User: My target is a leucine rich repeat variant protein from Streptomyces, possibly just one domain of it.

Target sequence: MSEQGYVPDPQVHSNLAYFCQDAPAEMLLEVALRRQDPYLGLTHPNFPRHTLLRFADDPDPRRRPLALDSPESTGDLAERFTEDPHELVRARAAADPRLSPATVLQLLDSTHRIREAAIKNPQLPIPHLIRLLRAPATAQAAASNPALPTTVIHRLIDLACKPE

Starting minibinder sequence: SLYFGDFSKEESRVILEFLMAQHATRTEEARREFARTYDRVLEEALADRKEGMTDEELLEDFKERLMVGLEKAFRRLLIKAERAAQ

Predicted complex (target, then binder):
Amino acid sequence: MSEQGYVPDPQVHSNLAYFCQDAPAEMLLEVALRRQDPYLGLTHPNFPRHTLLRFADDPDPRRRPLALDSPESTGDLAERFTEDPHELVRARAAADPRLSPATVLQLLDSTHRIREAAIKNPQLPIPHLIRLLRAPATAQAAASNPALPTTVIHRLIDLACKPE
Amino acid sequence: SLYFGDFSKEESRVILEFLMAQHATRTEEARREFARTYDRVLEEALADRKEGMTDEELLEDFKERLMVGLEKAFRRLLIKAERAAQ
Repeated sequence: MSEQGYVPDPQVHSNLAYFCQDAPAEMLLEVALRRQDPYLGLTHPNFPRHTLLRFADDPDPRRRPLALDSPESTGDLAERFTEDPHELVRARAAADPRLSPATVLQLLDSTHRIREAAIKNPQLPIPHLIRLLRAPATAQAAASNPALPTTVIHRLIDLACKPE
Repeated sequence: SLYFGDFSKEESRVILEFLMAQHATRTEEARREFARTYDRVLEEALADRKEGMTDEELLEDFKERLMVGLEKAFRRLLIKAERAAQ
């Protein structure tokens, strides 16, 4: 920030609100809506997740994904969002653990952002996850998938550490 | 037994590095365990440095020790997580 024309960065203001342990729920929601950044809205325990479903049909595609973070949202909503006209909504939906395995597999044929989210999705069938783990272009995303079996991880450790 | 063929050693090392990095970002326990391992191995490699060892030789010795130490730390974390899930 320069001394000549300091104007508070909206990102800086939003983060200061989230450092307050007792921040009011309404303030947290207002900050998240101004920033249109759902990641920040999910970091605080007082964030009013129960109100988010109202964004499911919001005309702003940066707000629609917030609906999936509501405890009242459903897997059916996540499935619907995989066909949303906006890439940001489809990308959030591709990460949703409530998607069917068949839907996750279909999303592998998508553009890079959506495909990467599908690779990390815990519903991705294991044989496909292993194949993607072996391909250099997708290995890092596949390694981030929480469904990767620990038996595979133990085998990788054995192979990586085997004497020559 | 193996899915889709056997992983090569080099392939496995690259993937293992991704896996350890991911675990360190997800849990503070993993981050601390890997950091402690790094520090301990470095201290041991420096303490065991032979007279006349070049910096390159020291680095290679450290890397070998580090892989062994990290492997053991990661296995302990994985076993602990598996038992907690049962």

Where is the site?

Model: It is a largely helical surface from about Ile130 to Glu164, facing the binder's opening loop and its first and third helices. The binder has 86 residues, so higher numbers always belong to the target. All structures and effects here come from prediction and may not reflect real binding.

User: Each candidate is compared with the parent sequence, the best design so far. What's the likely effect of Phe4Ala + Ile15Leu + Leu16Ile + Phe74Arg?

Model: Likely a large loss in binding, with no reliable pose. In the parent, Phe4 rests on target Ile130, Ile15 on Leu133 and Leu156, Leu16 on Ile157, and Phe74 on Ile153 and Ile157. Shrinking or reshaping these hydrophobic side chains while adding a charge probably spoils the fit.

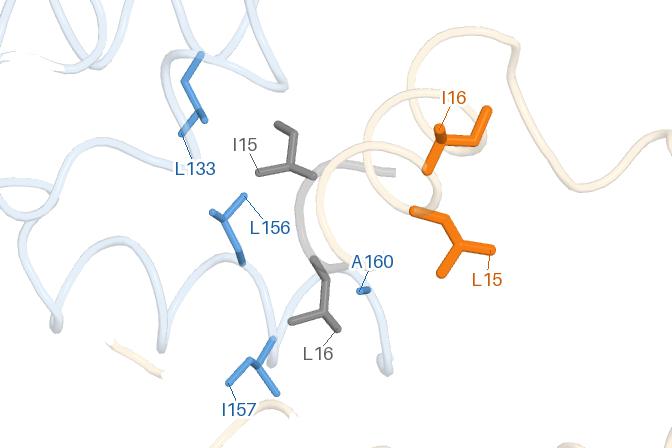
Ile15Leu + Leu16Ile overlaid on the parent pose near Leu133, Leu156 and Ile157, with old side chains gray, new ones orange and target residues blue. The close-ups each come from a single predicted structure, whose polar contacts are dashed; some don't hold up in repeat predictions, and the text doesn't count them.

User: Does Phe18Tyr + Thr37Val + Glu43Lys improve affinity?

Model: No, predicted affinity drops. Tyr18 covers target Ala139 and Gln140 as phenylalanine does, and the other swaps lie in the second helix, off the interface. Leu16 even gains contact with Ala160, so the contacts don't explain the drop.

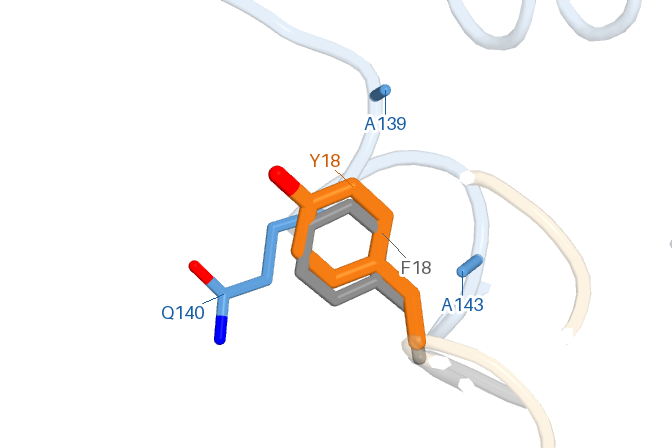
Phe18Tyr beside target Ala139, Gln140 and Ala143.

User: Can I order Leu2Val + Phe4Tyr + Arg13Ile + Phe74His without worrying about losing binding?

Model: No, binding likely drops sharply, and the placement becomes uncertain. Leu2 has no lasting contact, but Phe4 and Phe74 meet target isoleucines, where more polar rings may fit poorly. Arg13's contact with Ala160 is also at stake.

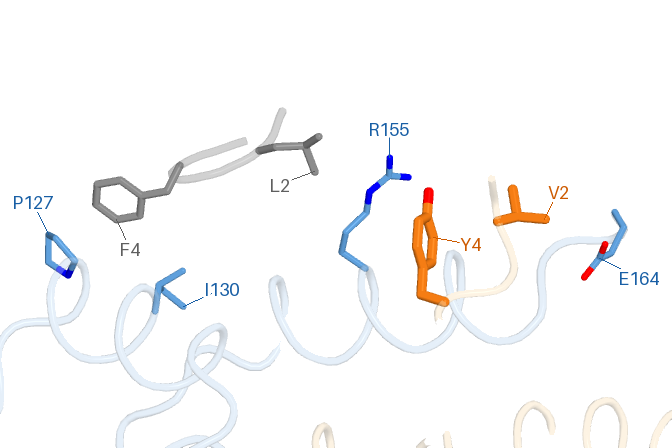
Phe4Tyr + Leu2Val overlaid on the parent pose near target Pro127, Ile130 and Arg155.

User: Does Arg13Glu + Leu16Ser + Phe18Trp make this a weaker binder?

Model: Yes, much weaker in the model, which finds no dependable pose. The first helix reverses a charge beside target Ala160, gives up the leucine covering Ile157, and takes a larger ring by Ala139 and Gln140. Any of these could be responsible.

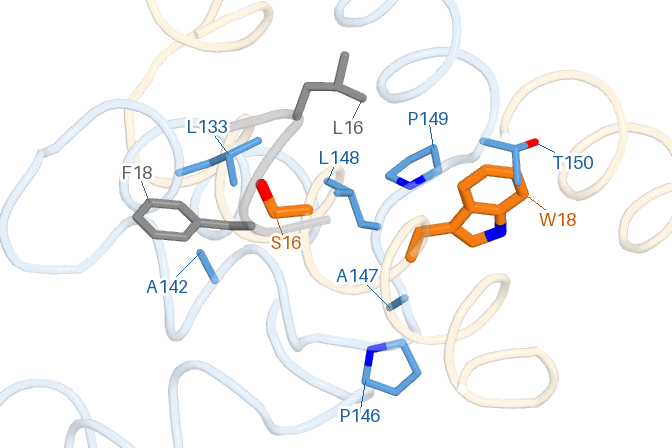
Phe18Trp + Leu16Ser overlaid on the parent pose, with target Leu133, Ala142 and Leu148.

User: Does binding survive Gln22Glu + Leu78Tyr + Ile79Met intact?

Model: No, it is predicted to weaken greatly, without a settled pose. Gln22 hydrogen-bonds to target Ser144, Leu78 sits against Ile153 and His154, and Ile79 only grazes His154. Tyrosine may crowd Leu78's spot, though the new acid could matter too.

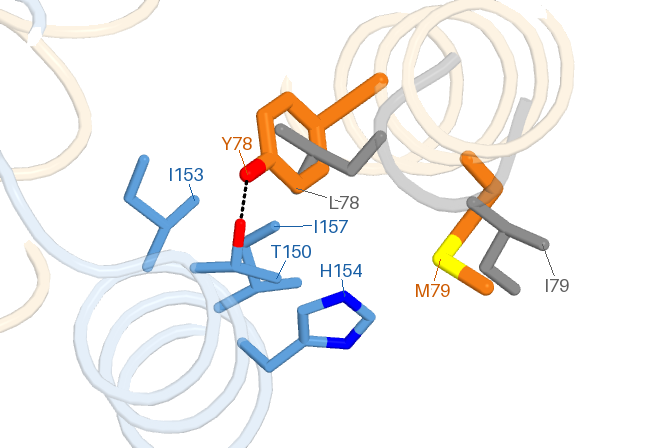
Leu78Tyr + Ile79Met near target Thr150, Ile153 and His154.

User: What should I expect from Gly5Glu + Gln22Lys + Glu71Ala?

Model: Likely a large gain in binding, and this becomes the parent sequence. Position 5 still just brushes target Arg134, and Lys22 leans on Ser144 without glutamine's hydrogen bond. Ala71 largely withdraws from Ile157 and Cys161, and Phe74 leaves Ile157, but Val68 reaches Cys161 and Arg75 hydrogen-bonds to His154's side chain and backbone. Removing an acid from a hydrophobic patch may let the third helix settle, though no swap is tested alone.

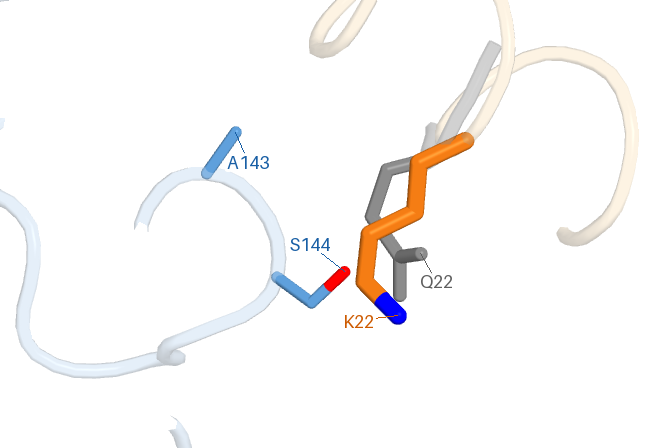
Gln22Lys beside target Ala143 and Ser144.

User: Is affinity any higher with Glu5Leu + Ser12Asp + Phe18Glu?

Model: No, computed affinity falls steeply and the binder shifts. Leu5 grazes target Leu156 and Leu159, while Asp12 loses serine's contacts with Leu156, Leu159 and Ala160, plausibly because a charge suits that nonpolar patch poorly. Glu18 moves off Ala139 toward Ala143 and Ser144, and Asp6 and Phe7 let go of Arg134.

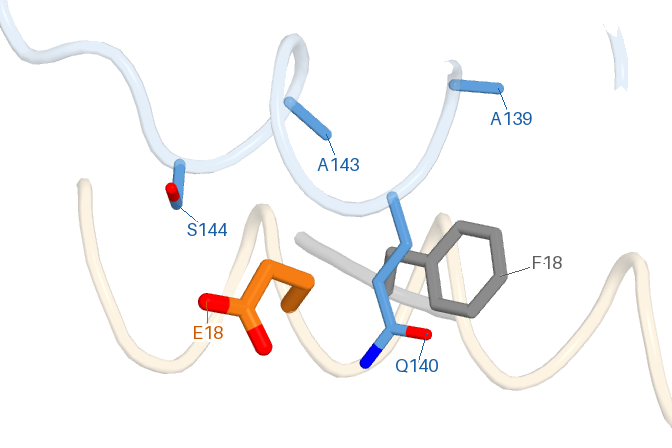
Phe18Glu with target Ala139, Gln140, Ala143 and Ser144.

User: Is Phe4Trp + Lys9Glu + Lys72Leu + Arg75His safe to order?

Model: No, expect a major loss, with no trustworthy pose. Lys9 pairs with target Glu164, which glutamate should repel. Histidine is shorter than Arg75 and mostly neutral, so the salt bridge to Asp158 probably goes. Trp4 also adds bulk by Ile130, Val152 and Arg155, whereas position 72 hardly reaches Cys161.

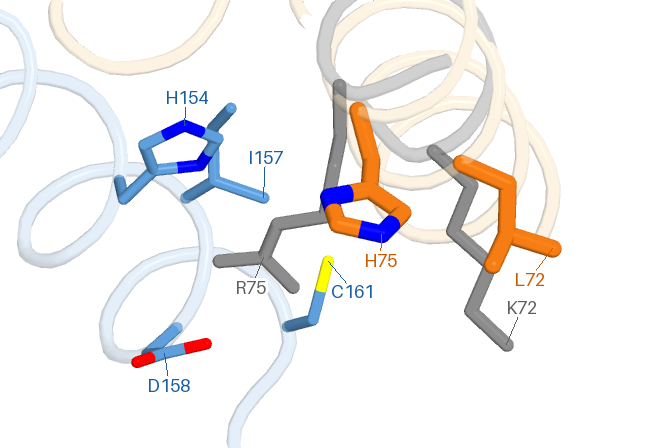
Arg75His + Lys72Leu overlaid on the parent pose near target His154, Asp158 and Cys161.

User: Does Glu17Ser + Phe18Tyr + Leu19Arg + Lys72Arg weaken the binder?

Model: No, it is predicted to be stronger, and it becomes the parent sequence. Arg19 gives up leucine's contact with target Ile153 but still lies along Ala143 and Leu148, adding hydrogen bonds to the backbone of Ala143 and Asn145. Arginine's long stem and polar tip can serve both roles. The other positions keep their contacts, or lack of them, but credit belongs to the set.

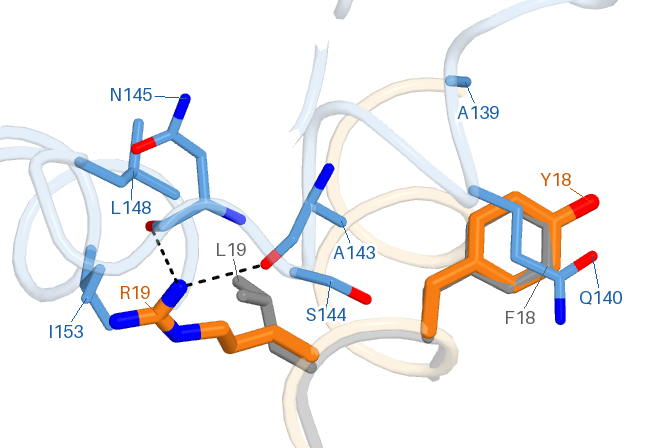
Leu19Arg + Phe18Tyr near target Ala139, Gln140, Ala143, Asn145 and Leu148.

User: Does binding hold up under Glu5Ala + Phe7His + Arg19His + Ile79Met?

Model: No, modelled binding weakens greatly. His7 reaches target Leu133's backbone but loses phenylalanine's contact with Leu156, and His19 keeps the bond to Ala143 but not Asn145. Positions 5 and 79 stay marginal. Asp6 and Glu11 both release Arg134, suggesting that the opening loop loses its anchor.

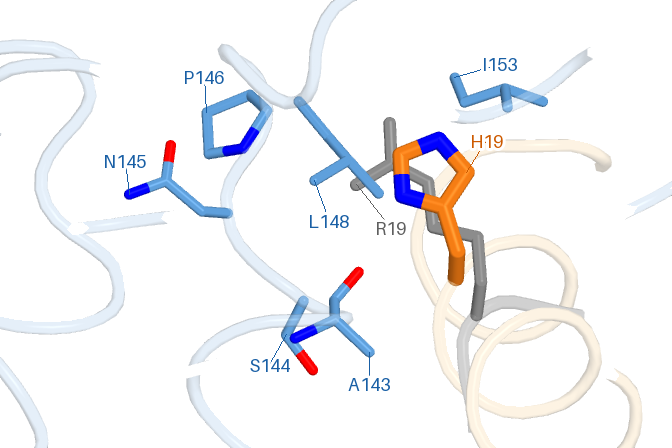
Arg19His near target Ala143, Asn145, Leu148 and Ile153.

User: What's the likely effect of Phe4Gly + Arg19Leu + Lys22Arg + Ala71Val?

Model: Likely no real change, so the parent stays. Gly4 abandons target Val152 and Arg155, and Leu19 trades the backbone bonds for packing on Ile153. Meanwhile Arg22 bonds to Ser144's backbone, Val71 meets Ile157, Tyr3 reaches Ile130 and Phe7 reaches Leu159. These gains may offset the losses, and neither Phe4 nor Arg19 looks indispensable.

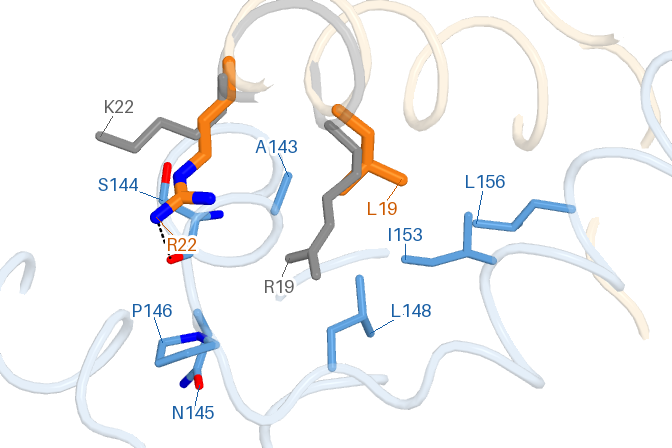
Arg19Leu + Lys22Arg near target Ala143, Ser144, Leu148 and Ile153.

User: Would Phe7Gln + Arg13Tyr + Tyr18Gln + Arg19Lys improve affinity?

Model: No, predicted affinity drops heavily, leaving no credible pose. Glutamines replace the rings that cover target Arg134 and Leu156 at one end and Ala139 and Gln140 at the other. The arginines that bond to the backbone of Ala160, Ala143 and Asn145 go too, so the damage may be cumulative.

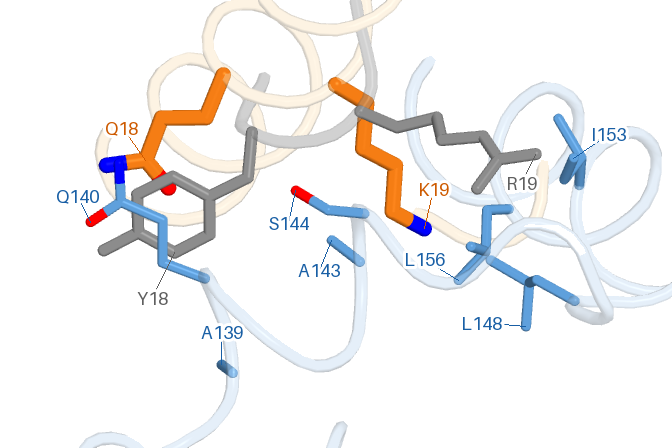
Arg19Lys + Tyr18Gln overlaid on the parent pose near target Ala139, Gln140, Ala143 and Leu148.

User: Can I order Lys22Arg + Arg72Pro + Arg75Tyr and keep binding?

Model: No, binding likely falls a long way, and the pose is unresolved. Arg22, by target Ser144, appears tolerated in an earlier candidate, which points toward the other swaps. Proline can break the third helix, and tyrosine cannot reproduce Arg75's salt bridge to Asp158.

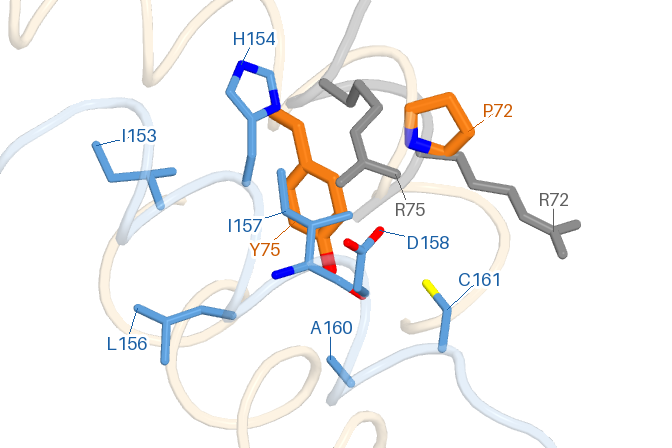
Arg75Tyr + Arg72Pro overlaid on the parent pose near target His154, Ile157, Asp158 and Cys161.

User: Is the binder weaker with Arg13Gly + Ile15Gly + Phe74Ile + Arg75Gln?

Model: Yes, far weaker by prediction, with no clear docking position. The glycines strip away side chains that meet target Ala160, Leu133 and Leu156, and may loosen the first helix. Ile74 offers Ile153 less surface, and Gln75 has no charge for Asp158.

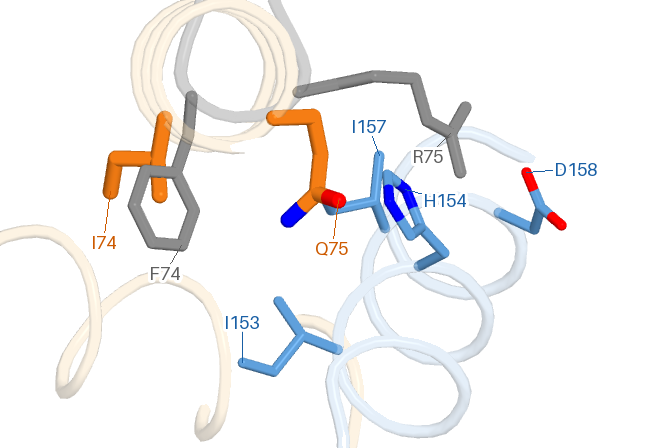
Arg75Gln + Phe74Ile overlaid on the parent pose near target Ile153, His154 and Asp158.

User: Does binding come through Phe4Tyr + Arg13Phe + Val68Tyr + Ala71Ile intact?

Model: No, it is expected to weaken. Tyr4 keeps target Arg155 but loses Val152, Phe13 touches Ala160 without arginine's hydrogen bond, and Asp6 loses its bond to Arg134. Tyr68 stays on Cys161 and Ile71 gains Ile157, but that packing seems not to compensate.

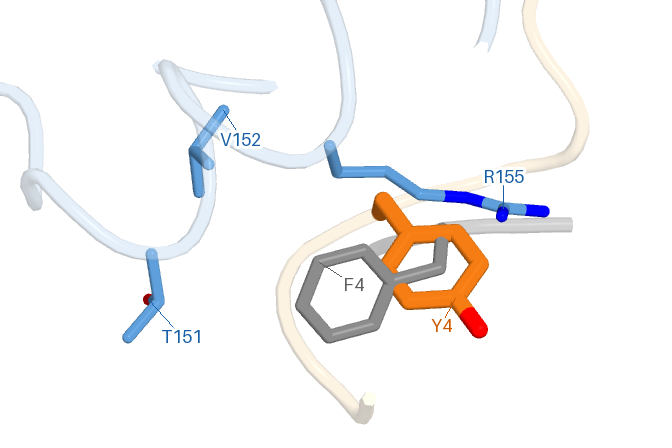
Phe4Tyr near target Thr151, Val152 and Arg155.

User: What is Tyr3Leu + Ser12Ile + Tyr18Leu + Arg75Leu likely to do?

Model: It likely causes a large loss, and no convincing pose emerges. Tyr3 only skims the target, but isoleucine may be too bulky for Ser12's place against Leu156 and Leu159. Leu18 offers Ala139 and Gln140 no ring, and Leu75 cannot bond to His154 or Asp158.

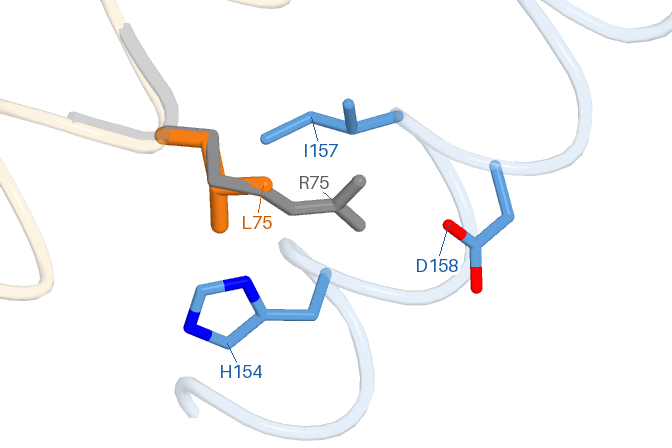
Arg75Leu overlaid on the parent pose near target His154, Ile157 and Asp158.

User: Does Glu11Asn + Arg75Lys + Glu82Gln raise affinity?

Model: No, predicted affinity drops. Asn11 loses the salt bridge to target Arg134, and Gln82 the hydrogen bond to His154. Lys75 rests on His154 and Ile157 without arginine's hydrogen bonds or its bridge to Asp158, suggesting that positive charge alone is insufficient there.

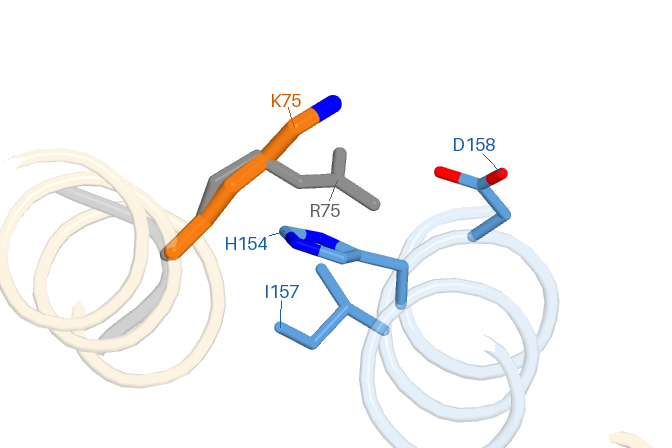
Arg75Lys near target His154, Ile157 and Asp158.

User: Which design is best overall?

Model: The one carrying Gly5Glu + Gln22Lys + Glu71Ala and then Glu17Ser + Phe18Tyr + Leu19Arg + Lys72Arg. It is predicted to bind far better than the start, with a confidently modelled interface.

Final sequence: SLYFEDFSKEESRVILSYRMAKHATRTEEARREFARTYDRVLEEALADRKEGMTDEELLEDFKERLMVGLARAFRRLLIKAERAAQ

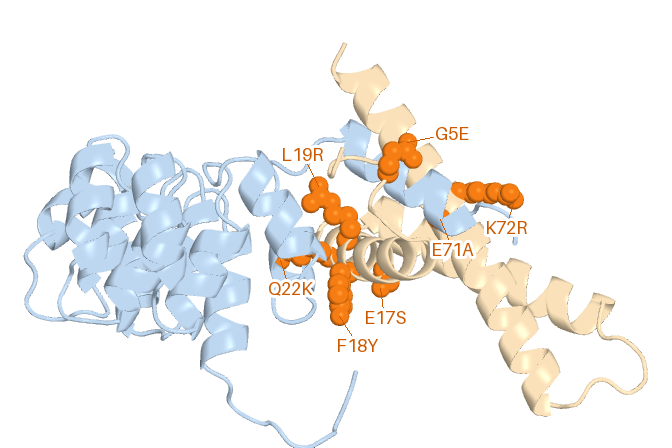
The final complex, with the target pale blue, the binder pale orange and side chains that differ from the start as orange spheres.

User: So what does this target want from a binder?

Model: The predictions favor a hydrophobic center with polar anchors around it, though every swap comes in a group, so individual roles are inferred. Binder Phe7, Ile15, Leu16, Phe74 and Leu78 cover target Leu133, Ile153, Leu156 and Ile157. Position 12 seems best small and uncharged, 18 as phenylalanine or tyrosine, and 71 as a small nonpolar residue.

Among the anchors, Arg75 stands out, engaging His154 and Asp158, and every candidate replacing it fares worse. The predictions also favor Glu11 and Asp6's backbone at target Arg134, Lys9 near Glu164, Arg13 at Ala160 and Glu82 at His154. Position 19 accepts arginine or leucine, and 22 lysine or arginine.

They disfavor charge or bulk in the center, polar replacements for Phe7 and Phe74, acids facing the target's acidic end, and glycine or proline within the binding helices.